# Reshaping a minibinder for a DSBA-like protein

This 66-residue minibinder covers a patch of helices and adjoining loops on a DSBA-like thioredoxin domain-containing protein from Thermoleophilia. The surface mixes small and hydrophobic side chains with polar and positively charged ones.

Target sequence: MGDGAGLEVDEPERLEAAERPIFYFDFSSPECWLAAERVNHELAVVPVWTPVRVAGAAGRPSPEELTEFNRRADEQGLPAIRLPNPWPEDSDVALRAATFAAASGRVVAFSLAALRQAFAAGRDLSQVDNVLIAAAACELHPRAVLKGVESRSIEQRLNTTSEEAERRGVARVPEVWP

Starting binder: MTKEEFLEIMKKELEKYSPELWEMFKQADLDSAENVMLVLMVIIDDEEFAKKLFKIYLKYKEDENR

Predicted starting complex, target first:
């Protein structure tokens, strides 16, 4: 009646993962911030948040793009966007930190904190200290995050998830897949 | 073993190296073996120690499945 056979729901975690959409994002675009602030509310189920490196990562928005992004931020009840200055050379430190945060069950909280640092506060996430501010906001141990950022295993995980996104046809972020 | 017993064992083992390692580990997502192994390999420089602790985790998960 209640033995292990009846209680072993075959692969419940995998079934939930197969049913959940994937929110692909990075830290290089205010559009990712806007999406991150709304995606859990807009979907029927909370998606799997997956930081990825994409070949066409966004550069600094044009003034026209920034005007439109600010219009959308206002519609969402968000503050005006503050762009980092100078514009960061890349977001790889933040992506590796977010990949570690995902392994630690903190990817949503970390990524929101980091995107707010980048685009509400205008902080340069290529600087590891600003990434650590985001880690502290979601109670990730700062030395664990530093170890994660420098970890070959984390780099390999980020490469694998990014290659999977590319194979799925994800050419730009933010993207909810499928 | 219970989740509480598992966590007590992990705390004792990690604190032998430093109290900081337990603080790093206790946040791990215990429902994903892949993520537990990744966290252990990230925070522990000694591969053999990390593997020892992962075996303890696997025994905990085996009991949970029963």
């Amino acid at each position: 009646m209640g033995d292990g056979a009846g209680l072993e729901v075959d692969e419940p975690e995998r079934l939930e993962a197969a049913e959940r959409p994937i929110f692909y994002f990075d830290f290089s675009s205010p559009e990712c911030w806007l999406a991150a602030e709304r995606v859990n509310h807009e979907l029927a189920v909370v998606p799997v948040w997956t930081p990825v490196r994409v070949a066409g990562a966004a550069g600094r928005p044009s003034p026209e793009e920034l005007t439109e992004f600010n219009r959308r931020a206002d519609e969402q009840g968000l503050p005006a966007i503050r762009l980092p200055n100078p514009w960061p050379e890349d977001s790889d430190v933040a992506l590796r930190a977010a990949t570690f945060a995902a392994a630690s069950g903190r990817v949503v909280a970390f990524s929101l904190a980091a995107l707010r640092q980048a685009f509400a506060a205008g902080r340069d996430l290529s600087q590891v200290d600003n990434v650590l501010i985001a880690a502290a906001a979601c109670e990730l141990h700062p030395r664990a995050v530093l170890k994660g950022v420098e970890s070959r295993s984390i780099e390999q995980r980020l490469n694998t998830t990014s290659e999977e996104a590319e194979r799925r046809g994800v050419a730009r972020v933010p993207e909810v897949w499928p | 073993m219970t989740k509480e017993e598992f966590l007590e064992i992990m705390k004792k083992e990690l604190e032998k190296y430093s109290p900081e390692l337990w603080e790093m580990f206790k946040q791990a997502d215990l429902d994903s073996a892949e993520n537990v192994m990744l966290v252990l390999m990230v925070i522990i420089d000694d591969e053999e120690f990390a593997k020892k602790l992962f075996k303890i985790y696997l025994k905990y998960k085996e009991d949970e499945n029963r």

All structures and binding effects here are computed predictions, not experimental findings. Each candidate is compared with its parent, the best design so far, and substitutions always refer to the binder.

## N to K at position 65

N65, in helix 4, has no stable contact with the target. Is lysine likely to compromise the binder's hold?

Result: No, the predicted hold stays about the same.

Lysine makes no lasting contact either, and the starting design remains the parent.

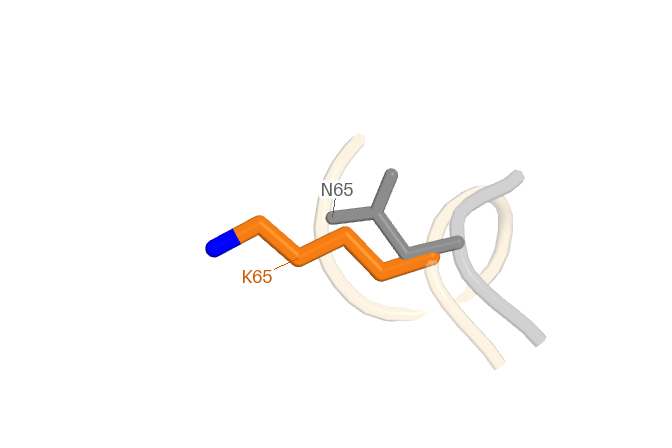
N to K at position 65, with no target residue nearby; close-ups show old side chains in gray, new ones in orange and target residues in blue. These views use one predicted model apiece and draw its polar contacts as dashes; only those that persist from model to model count as bonds in the text.

## E to K at position 20

E20, in helix 2, rests against target H141 and R143 and forms a salt bridge with R143. Could lysine boost predicted binding?

Result: No, predicted binding falls sharply.

No reliable bound arrangement emerges. Reversing the charge probably turns attraction to the arginine into repulsion. E20 stays.

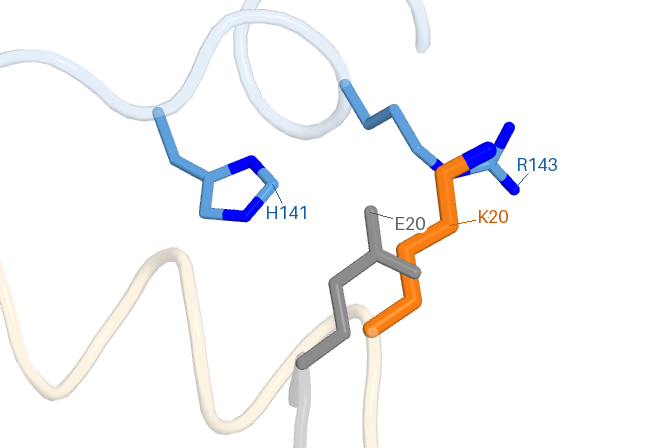
E to K at position 20, overlaid on the parent's pose beside target H141 and R143.

## L to Y at position 38

L38, in helix 3, nestles against target A103, S153 and I154. What is tyrosine's predicted effect?

Result: Strongly negative.

Tyrosine touches target S153 and R157 but leaves A103 and I154, while binder N35 gains a hydrogen bond to the target's A102 backbone. The ring may be too bulky here, and leucine stays.

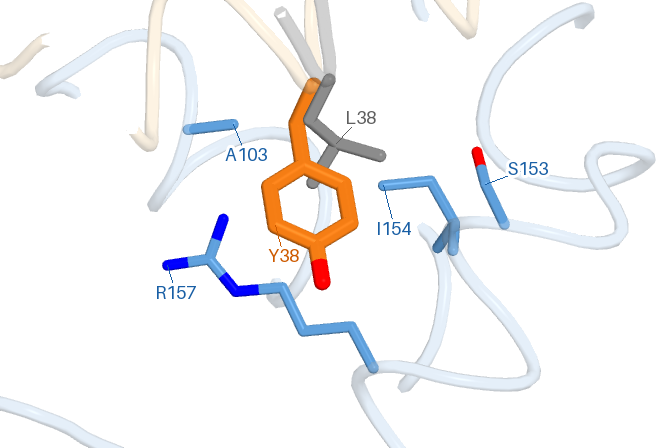
L to Y at position 38, with target A103, S153, I154 and R157.

## M to Q at position 41

M41, also in helix 3, has no consistent target contact. Does glutamine improve predicted affinity?

Result: Yes, predicted affinity improves.

Glutamine hydrogen-bonds to target S153. Its amide suits the serine hydroxyl better than methionine does, which may explain the gain. This candidate becomes the parent.

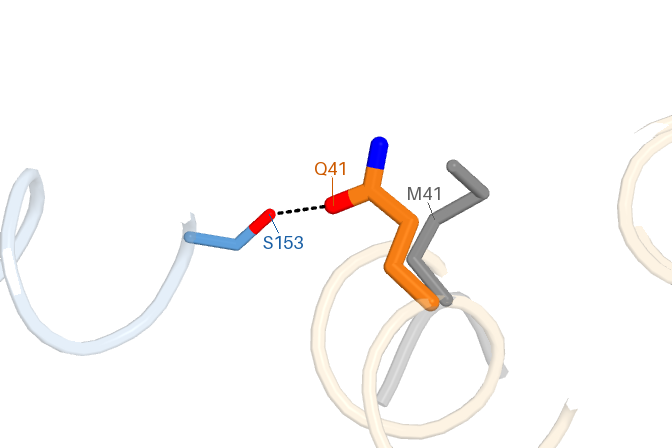
M to Q at position 41, with target S153.

## E to H at position 20, A to M at 28, E to W at 34

Binder E20 pairs with target R143. A28, in a loop, grazes target A103 and S104, and E34, in helix 3, brushes target R157. Is this trio bad news for modelled binding?

Result: Yes, modelled binding suffers badly.

The complex cannot be placed with confidence. Losing the acid at 20 is a plausible cause, but the two larger side chains could also contribute. All three are discarded.

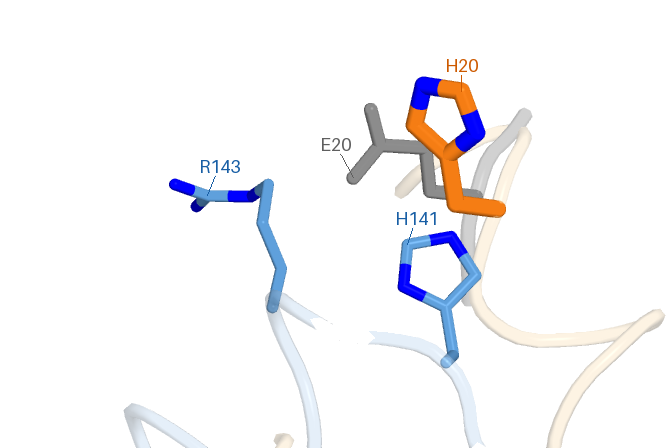
E to H at position 20, overlaid on the parent's pose beside target H141 and R143.

## K to Q at position 51

K51, in helix 4, makes no lasting target contact. Does the glutamine variant gain or lose predicted affinity?

Result: Neither, to any clear degree.

Glutamine is equally uninvolved in the interface, so the parent is unchanged.

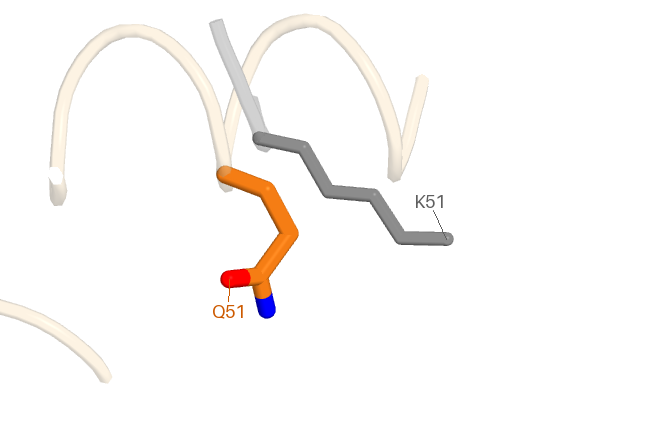
K to Q at position 51, with no target residue close enough to draw.

## L to T at position 38

Binder L38 now contacts target A103, S153, I154 and R157. Is threonine likely to loosen the hold?

Result: No, the predicted hold is similar.

Threonine keeps the A103 contact and hydrogen-bonds to R157, while binder N35 bonds to the target's A102 backbone. These polar contacts may offset the lost packing. The parent keeps leucine.

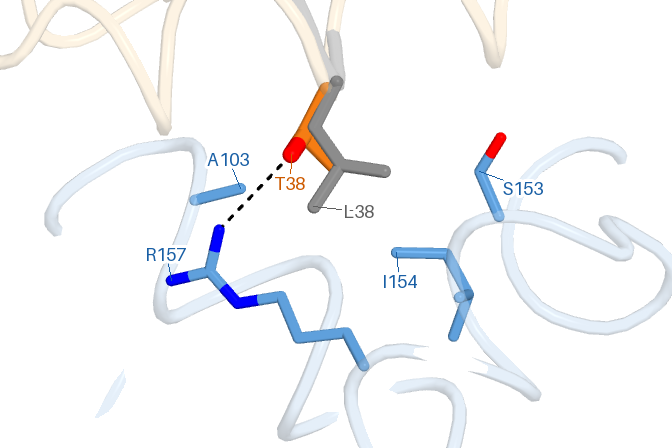
L to T at position 38, with target A103, S153, I154 and R157.

## Q to M at position 27

Q27, in a loop, leans on target R106 and hydrogen-bonds to the backbone of target E139. Could methionine strengthen modelled binding?

Result: No, modelled binding stays roughly level.

Methionine lies against both residues without the hydrogen bond, suggesting that bond is dispensable. Glutamine stays.

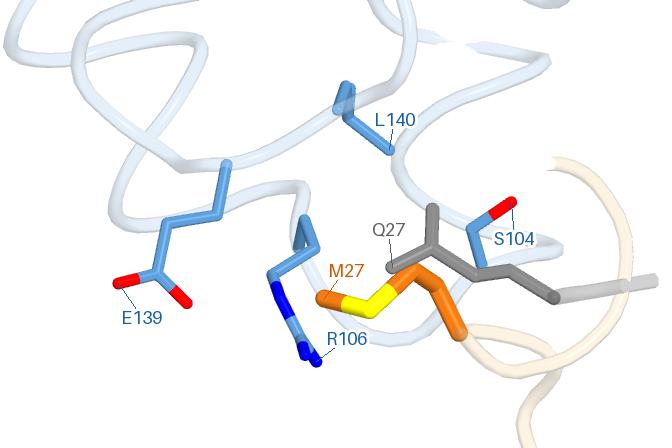
Q to M at position 27, with target S104, R106, E139 and L140.

## Y to E at position 17, K to Q at 51, Y to W at 60

Y17 sits in helix 1, and K51 and Y60 in helix 4. None holds a steady target contact. What is their replacements' combined predicted effect?

Result: Positive.

The new residues make no steady contacts either, so the interface does not explain the gain. The substitution at 51 was neutral alone, but the individual contributions here are unknown. All three enter the parent.

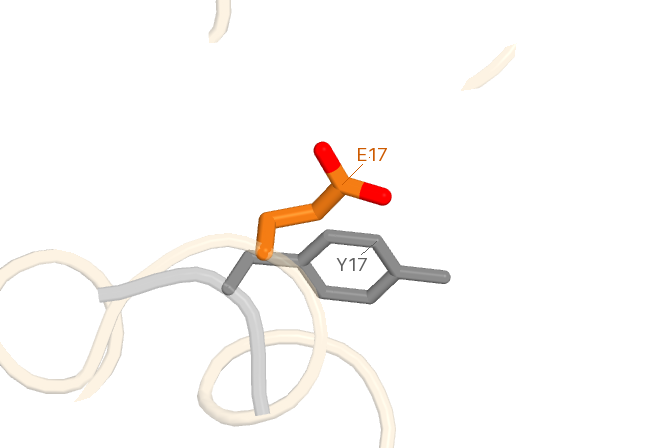
Y to E at position 17, with no target residue close enough to draw.

## E to Q at position 23, L to Q at 38, D to H at 45

E23, in helix 2, grazes target H141, and L38 contacts target A103, S153, I154 and R157. D45, in a loop, forms a salt bridge with target K147. Does this combination improve predicted affinity?

Result: No, predicted affinity drops.

Q23 still grazes H141, but H45 loses the salt bridge. Q38 touches A103 and I154 and hydrogen-bonds to S153, while binder Q41 loses its bond to that serine. Binder N35 gains one to the target's A102 backbone. The missing charge pair may matter, though no substitution is isolated. None is kept.

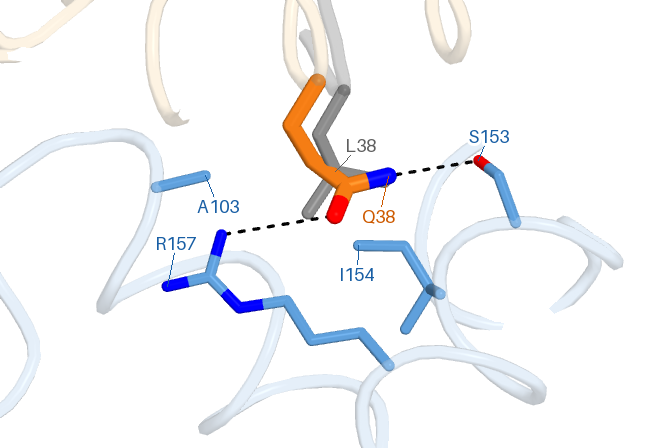
L to Q at position 38, with target A103, S153, I154 and R157.

## E to Y at position 20, M to E at 24, N to Y at 35

In helix 2, E20 pairs with target R143, and M24 lies against target H141, R143, A144 and K147. N35, in helix 3, touches target A103 and hydrogen-bonds to R157. Do these substitutions spell trouble for modelled binding?

Result: Yes, modelled binding deteriorates greatly.

No trustworthy pose emerges. Removing a salt bridge, putting charge into a packed site and displacing a hydrogen bond could each hurt. The parent stands.

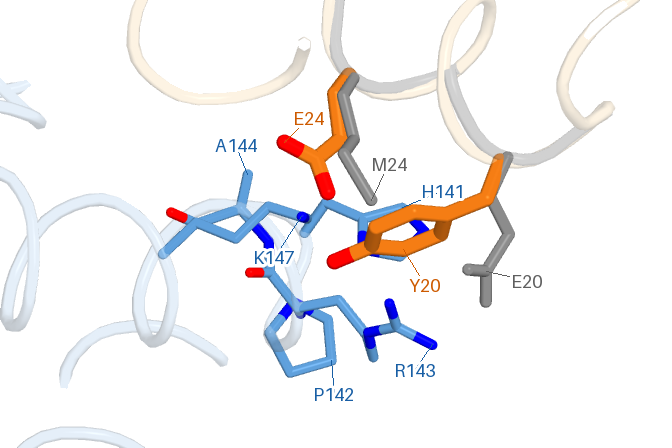
M to E at position 24 and E to Y at 20, overlaid on the parent's pose with target H141, P142, R143, A144 and K147.

## Q to P at position 41

Binder Q41 touches and hydrogen-bonds to target S153. Does the proline variant gain or lose predicted affinity?

Result: It loses heavily.

Proline makes no stable target contact. It also lacks the backbone NH that helices rely on, so it may distort helix 3. Glutamine stays.

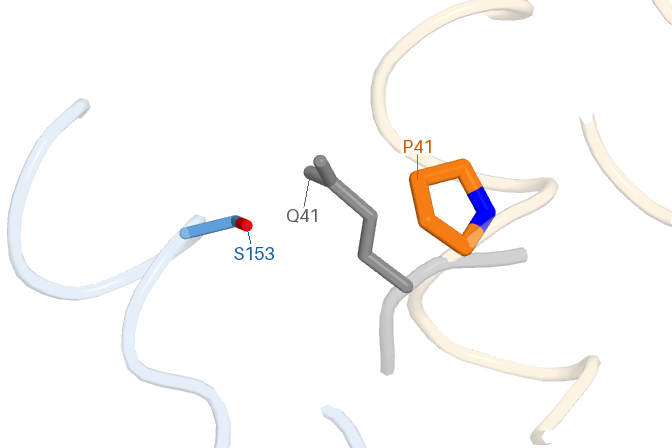
Q to P at position 41, with target S153.

## I to T at position 43

I43, in helix 3, only skims target A144 and K147. Is threonine likely to compromise the hold?

Result: Yes, the predicted hold weakens severely.

Threonine skims those residues and target F100, while binder M24 loses contact with K147. Isoleucine may support the binder's own hydrophobic packing and so position its neighbors. It stays.

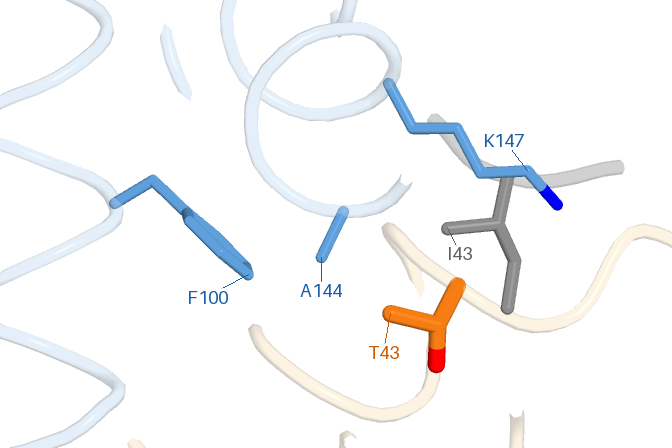
I to T at position 43, with target F100, A144 and K147.

## L to F at position 38

Binder L38 sits against target A103, S153, I154 and R157. Could phenylalanine boost predicted binding?

Result: No, predicted binding falls steeply.

The ring touches the same residues, but binder Q41 loses its hydrogen bond to S153. Tyrosine fared similarly before Q41 was present, so aromatic bulk is the likelier shared problem. Leucine stays.

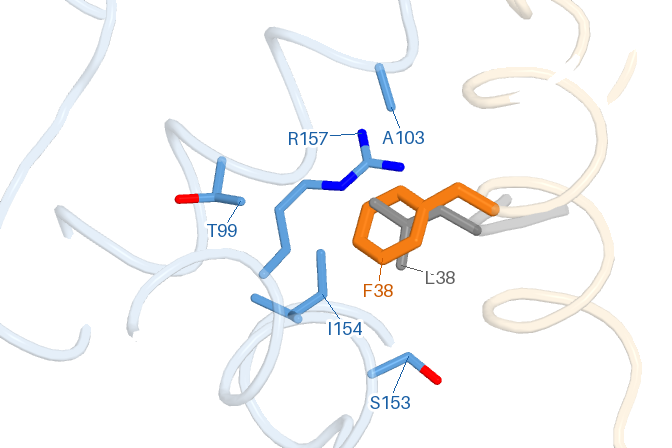
L to F at position 38, with target T99, A103, S153, I154 and R157.

## K to P at position 26

K26, in the loop after helix 2, has no persistent target contact. What is proline's predicted effect?

Result: Positive.

Proline just brushes target S104. Binder D29 now meets target G105, and binder V39 meets target F100, although the hydrogen bonds from binder Q27 and Q41 disappear. Proline may stiffen the loop in a shape that seats the binder better. This candidate becomes the parent.

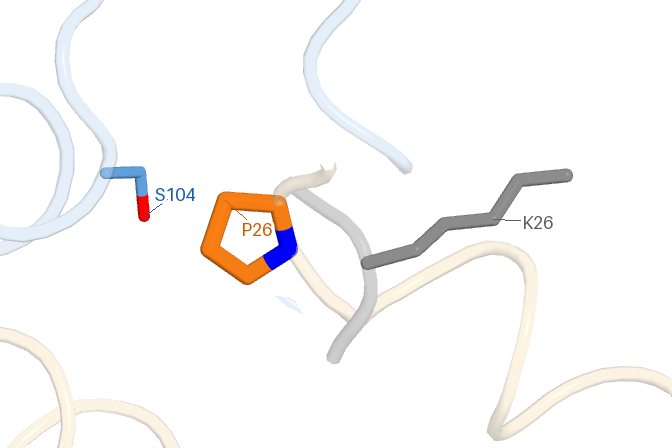
K to P at position 26, with target S104.

## E to R at position 23

Binder E23 makes only glancing contact with target H141. Does arginine improve predicted affinity?

Result: No, predicted affinity is about steady.

Arginine's contact is just as light, probably explaining why this position tolerates charge reversal. The parent keeps glutamate.

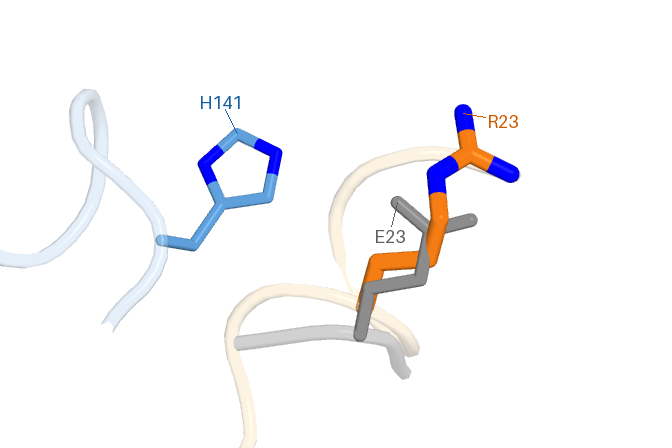
E to R at position 23, with target H141.

## The overall best design

The best design carries Y to E at position 17, K to P at 26, M to Q at 41, K to Q at 51 and Y to W at 60. Its predicted binding is far better than the starting design's, and its interface is modelled with confidence.

Final binder: MTKEEFLEIMKKELEKESPELWEMFPQADLDSAENVMLVLQVIIDDEEFAQKLFKIYLKWKEDENR

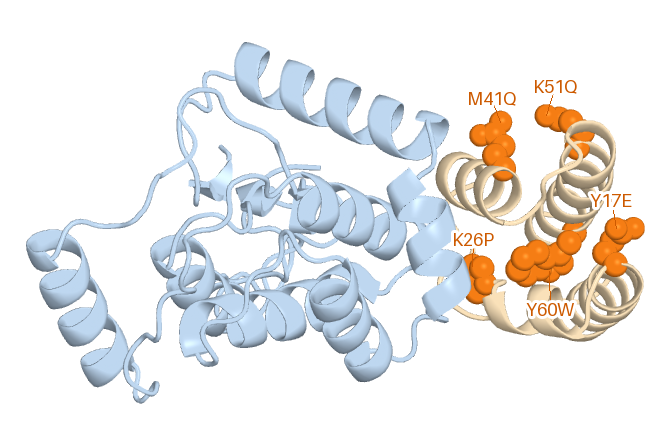
The final complex, with the target in pale blue, the binder in pale orange and substituted side chains as orange spheres.

## What this target wants

The predictions favor acids facing the target's positive charges: binder E20 for R143 and, on less direct evidence, D45 for K147. They also favor a hydrophobic center, with binder M24 against target H141, R143, A144 and K147, and binder L38, V39 and V42 covering target F100, A103 and I154. Position 38 suits leucine or the smaller threonine, and position 43 prefers isoleucine to threonine despite its light contact.

Around that center, binder N35 hydrogen-bonds to target R157, and binder D29 rests on target G105. The predictions favor proline in the loop at 26 and glutamine at 41, although the latter's hydrogen bond is absent from the final model. They argue against positive charge at 20, aromatic rings at 38 and proline within helix 3 at 41.